The target was a DUF2867 domain-containing protein from Pseudomonas: MPQVIEVPVPHDCSLLDRFQSVYFCDAYQTSLSKPNLSVQDAYEAVFAHPPGWAKGLMKVRGLLASVLGLKHVEDALLAQDQGMKYQVGQRAGLFSIQSIEPNELVVGDDDKHLNFKISIYKSSANGVQVLTLSTAVEVHNGVGKLYMLVVTPFHRLIARSMLQKAADSGRL

The starting binder was a nanobody, numbered here sequentially along its chain: EVQLVESGGGLVQAGGSLRLSCVASGIGANLNVAAWYRQPPGNERDWVATINGGRTFYADSVKGRFTVSRDNAKNTLYLQMNSLEPEDTATYYCWDLKRKIWGQGTLVTVSS

The site took in the target's loop around Glu6 to Cys13, helical residues Leu16, Asp17 and Arg156, and the stretch from Val22 into the Tyr23 to Asp26 strand. The binder's CDR2 lay against Glu6, Pro8 and Cys25, while CDR3 reached His11, Leu16, Asp17 and Val22. Nothing was measured in a lab: every structure and outcome here was computed.

## G53K

Binding-wise, the G53K mutant was predicted to be severely impaired. Gly53, in CDR2, had made no steady target contact, and with lysine the binder found no reliable pose. Perhaps the loop needed glycine's flexibility or small size. We kept the starting design.

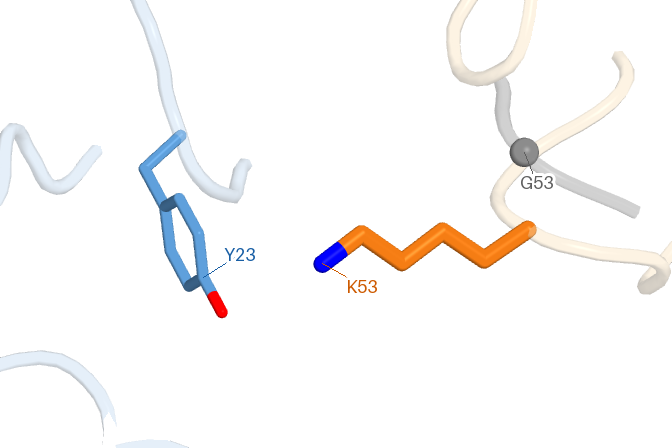
G53K near target Tyr23, with the old side chain gray, the new one orange and the target blue. The close-ups each come from a single predicted structure, whose polar contacts are dashed; some don't hold up in repeat predictions, and the text doesn't count them.

## G54R/K100N

G54R/K100N left the binder's predicted hold much looser. Gly54 in CDR2 had no lasting contact, whereas Lys100 in CDR3 had formed a salt bridge with target Asp17. The mutant could not be placed with confidence, and either edit might have been responsible. Both were dropped.

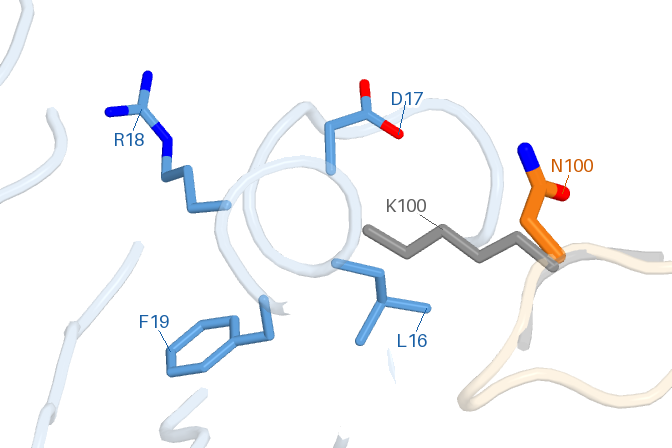
K100N laid onto the earlier design's pose, with target Leu16, Asp17, Arg18 and Phe19.

## F57P

Predicted binding with F57P improved. Phe57 in CDR2 had rested on target Glu6, Val7 and Pro8; proline kept only Glu6. Elsewhere, binder Asn52 gained a backbone-to-backbone hydrogen bond with target Cys25, and binder Lys100 and Trp102 engaged target His11. Those adjustments may have outweighed the lost contacts. This became the working design.

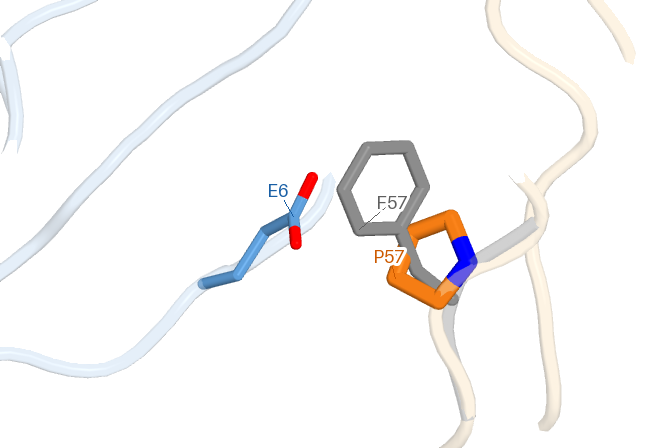
F57P beside target Glu6, with the old binder laid onto the new pose.

## N32D

Binding-wise, the N32D mutant was modelled as impaired. Asn32 in CDR1 had grazed target Val22, and aspartate merely grazed Ser21 and Val22. However, binder Asn52 lost its backbone-to-backbone bond with target Cys25, and binder Lys98 came off target Leu16, suggesting an indirect cost. We kept Asn32.

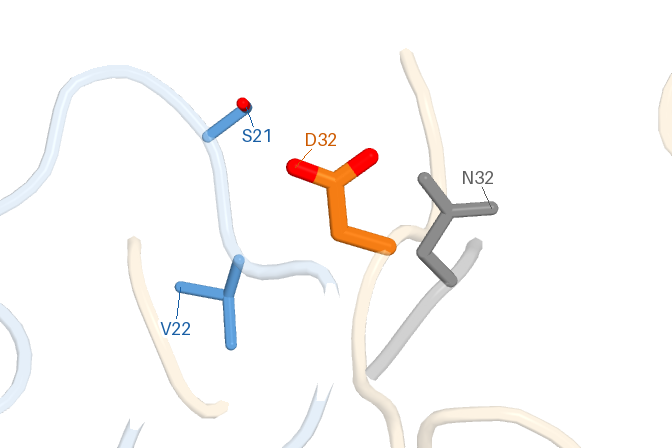
N32D with target Ser21 and Val22.

## N52R/L97I

N52R/L97I left the predicted hold far looser than the working design's. Asn52 had hydrogen-bonded to the target's Cys25 backbone, and Leu97 in CDR3 had leaned on target Leu16. No dependable pose emerged. A long arginine might fit poorly where asparagine had met the strand, but the edits were not separated here. Neither was kept.

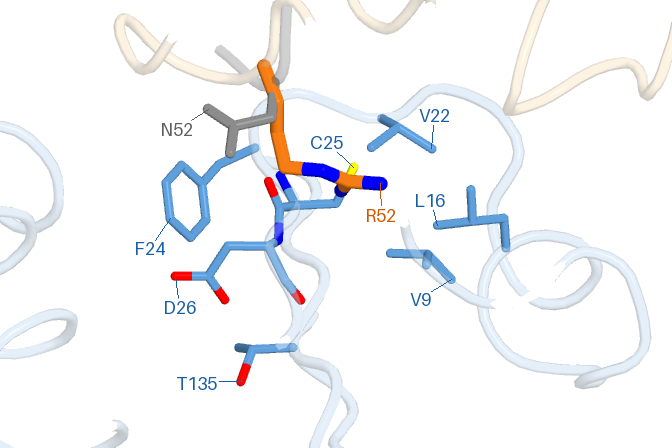
N52R laid onto the earlier design's pose, with target residues including Phe24, Cys25 and Asp26.

## T50N

Predicted binding with T50N held about steady. Threonine and asparagine at this CDR2 position both just brushed target Pro8, so exchanging one small polar side chain for another apparently added nothing. Thr50 stayed.

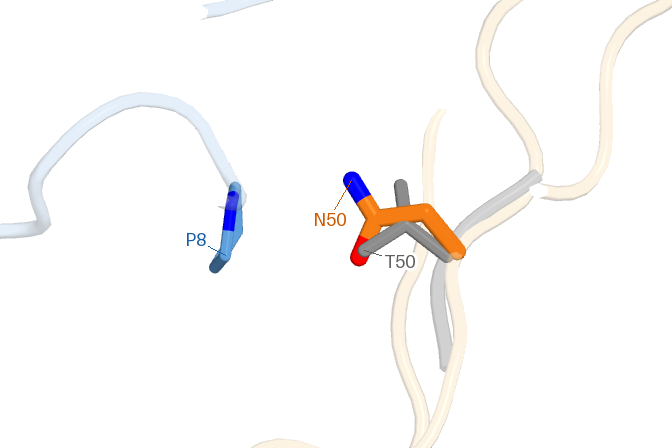
T50N beside target Pro8.

## K100D

Binding-wise, the K100D mutant was predicted to be badly impaired. Lys100 had hydrogen-bonded to the backbone of target His11 and Cys13 and paired with Asp17. Aspartate could not donate those bonds and would repel Asp17, and the binder had no convincing pose. This particular design seemed to depend on the lysine, which stayed.

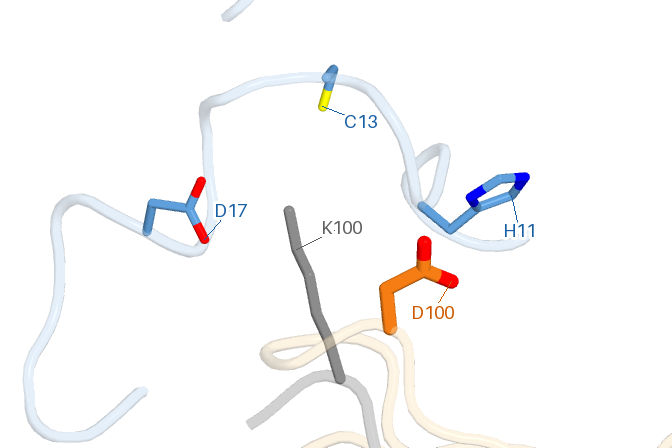
K100D with target His11, Cys13 and Asp17.

## T50Y

T50Y left the predicted hold tighter. Where threonine had hardly reached target Pro8, tyrosine lay against Val7 and Pro8 and hydrogen-bonded to Glu6 and the Val7 backbone. The pose shifted, bringing binder Trp47 onto target Val7 and taking binder Val33 off target Val22 and Cys25. The large ring probably covered nonpolar surface that shorter side chains missed. Tyr50 joined the working design.

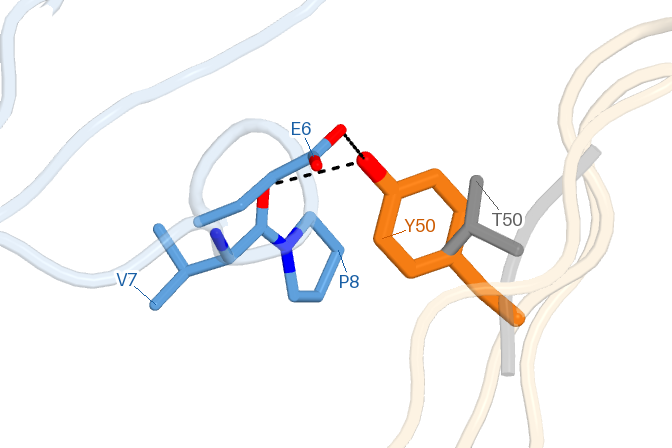
T50Y with target Glu6, Val7 and Pro8.

## Y50E

Predicted binding with Y50E worsened sharply, and no trustworthy pose remained. Glutamate removed the ring from target Val7 and Pro8 and would have brought negative charge near Glu6, both plausible costs. We kept tyrosine.

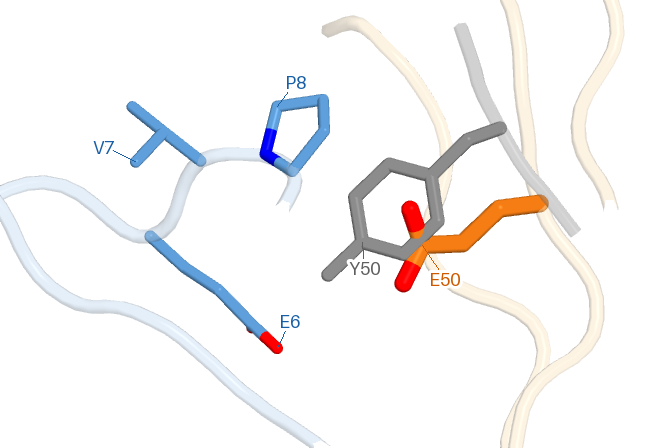
Y50E with target Glu6, Val7 and Pro8.

## L97I

Binding-wise, the L97I mutant was predicted to be greatly improved. Leu97 by now sat against target Pro8, and so did isoleucine. The new contact was next door, a hydrogen bond from binder Lys98 to the target's Tyr23 backbone. Isoleucine branches closer to the backbone, which may have steadied CDR3. The result also cast suspicion on arginine in the earlier N52R/L97I mutant, though the background differed. Ile97 was carried forward.

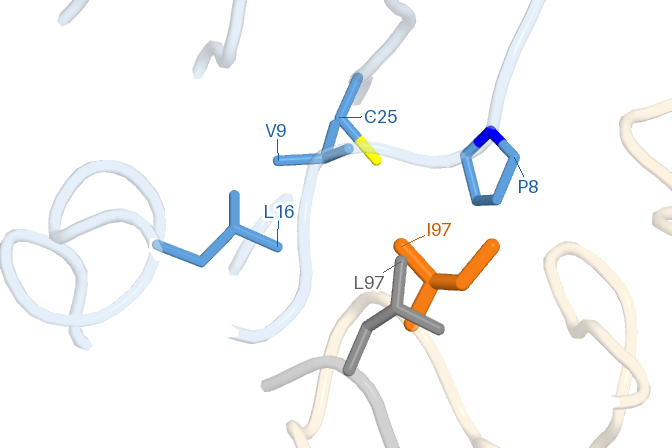
L97I with target Pro8, Val9, Leu16 and Cys25.

## K100D on the new background

K100D left the predicted hold roughly as it was. The lysine's salt bridge with target Asp17 gave way to like charges close together, while binder Trp95 gained contact with target Leu16. Why was this edit now tolerated? Perhaps Tyr50 and Ile97 had made the interface less reliant on that corner. The working design kept lysine.

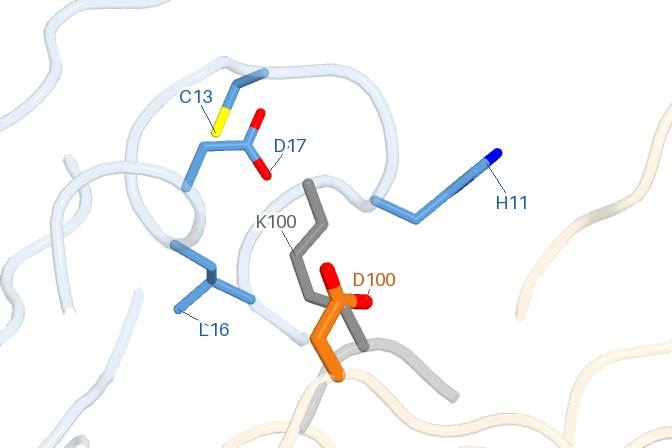
K100D with target His11, Cys13, Leu16 and Asp17.

## N32D/P57F

Predicted binding with N32D/P57F improved. Neither residue at position 32 made steady contact, and phenylalanine touched target Glu6 as proline had, while binder Tyr50 and Arg55 stopped packing against it. These contacts did not explain the gain, and neither edit could be credited alone. Both went into the working design, although Asn32 and Pro57 had each been preferred earlier.

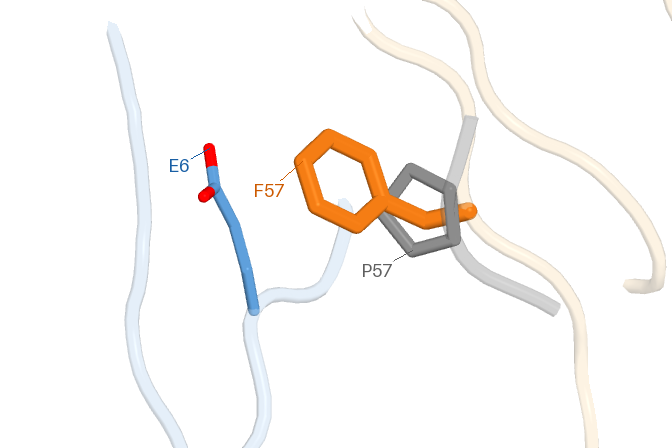
P57F beside target Glu6.

## I97L/K98H

Binding-wise, the I97L/K98H mutant was modelled as impaired. Leucine touched target Val9 and Cys25 as well as Pro8, so broader contact was not enough. Histidine stayed on target Val22 but lacked lysine's bond to the Tyr23 backbone, and binder Lys100 lost its bond to target Cys13. The decline fitted the earlier preference for isoleucine, though histidine's share was unknown. Both edits were dropped.

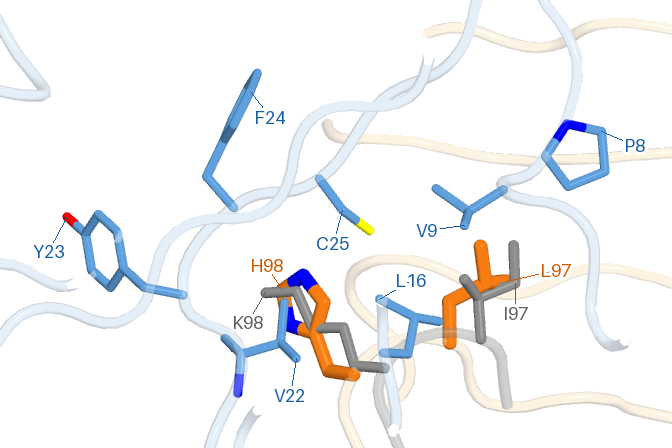
I97L/K98H with target residues including Pro8, Val9, Val22, Tyr23 and Cys25.

## Y50T

Y50T left the predicted hold much looser. Threonine kept target Pro8 and hydrogen-bonded to His11, but lost Val7. The pose moved: binder Trp47 left target Val7 and Pro8, and binder Asn52 lost its bond to target Cys25. New CDR1 contacts with target Gln20 and Val22 apparently could not compensate. Tyr50, which seemed to set the binder's position, stayed.

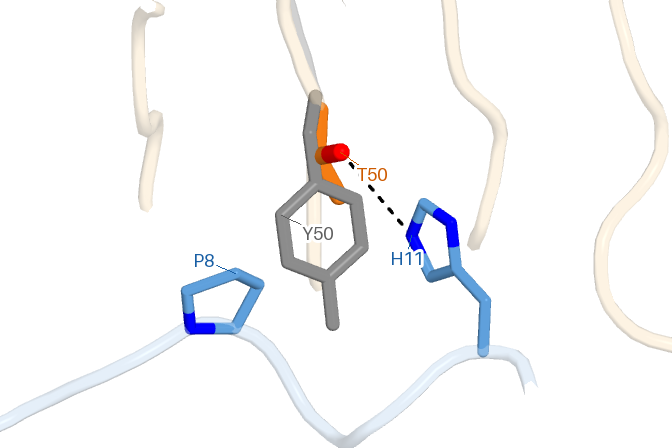
Y50T with target Pro8 and His11, the old binder laid onto the new pose.

## I97V

Predicted binding with I97V held. Isoleucine had pressed on target Pro8, whereas the smaller valine only skimmed Pro8, Val9, Leu16 and Cys25. Both branch at the beta carbon, so shape may have mattered more than bulk. We kept Ile97.

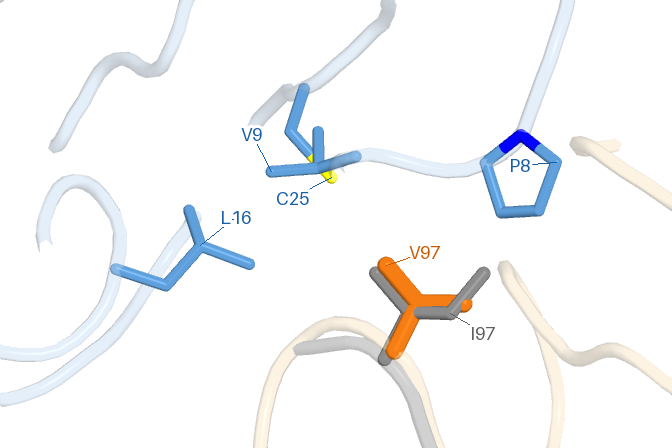
I97V with target Pro8, Val9, Leu16 and Cys25.

## V33I

Binding-wise, the V33I mutant was predicted to be essentially unchanged. Isoleucine turned a glancing CDR1 contact with target Cys25 into real packing, but binder Lys98 lost its bond to the target's Tyr23 backbone. The two effects may have cancelled, and Val33 stayed.

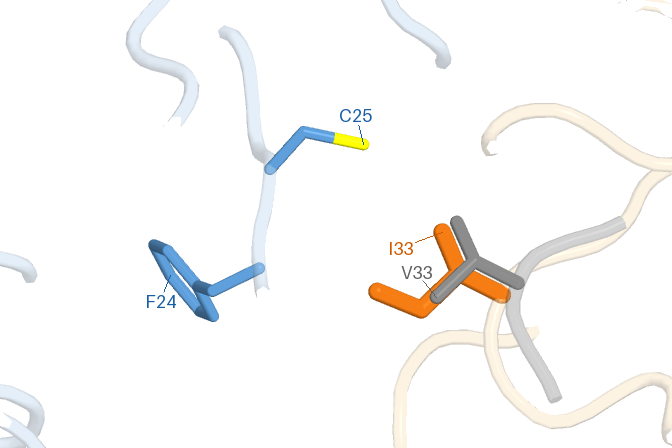
V33I with target Phe24 and Cys25.

## What the predictions favored

The best design carried N32D/T50Y/L97I, with Phe57 restored, and was predicted to bind far better than the start, through a confidently modelled interface: EVQLVESGGGLVQAGGSLRLSCVASGIGANLDVAAWYRQPPGNERDWVAYINGGRTFYADSVKGRFTVSRDNAKNTLYLQMNSLEPEDTATYYCWDIKRKIWGQGTLVTVSS

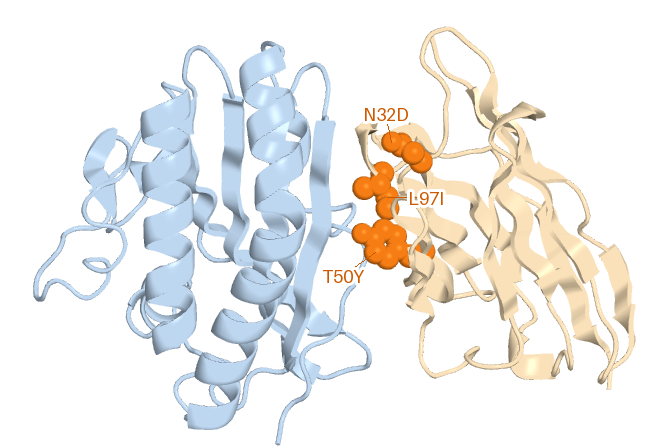
The whole final complex, target pale blue and binder pale orange, with side chains that differ from the start as orange spheres.

So what did this target want? The predictions favored covering its Val7 and Pro8 with tyrosine at binder position 50, alongside Trp47, and with a beta-branched hydrophobic residue at 97. Binder Tyr37, Trp95 and Trp102 gathered aromatic rings around target His11. Polar contacts completed the modelled interface: binder Asn52 and Lys98 bonded to the target's backbone at Cys25 and Tyr23, and binder Arg55 and Lys100 paired with target Glu6 and Asp17, though that last pairing became dispensable.

The predictions argued against small or acidic side chains at 50, leucine at 97, lysine in place of Gly53 and, less certainly, arginine at 52. Preferences at 32, 57 and 100 depended on the rest of the binder, so they would need retesting whenever it changed.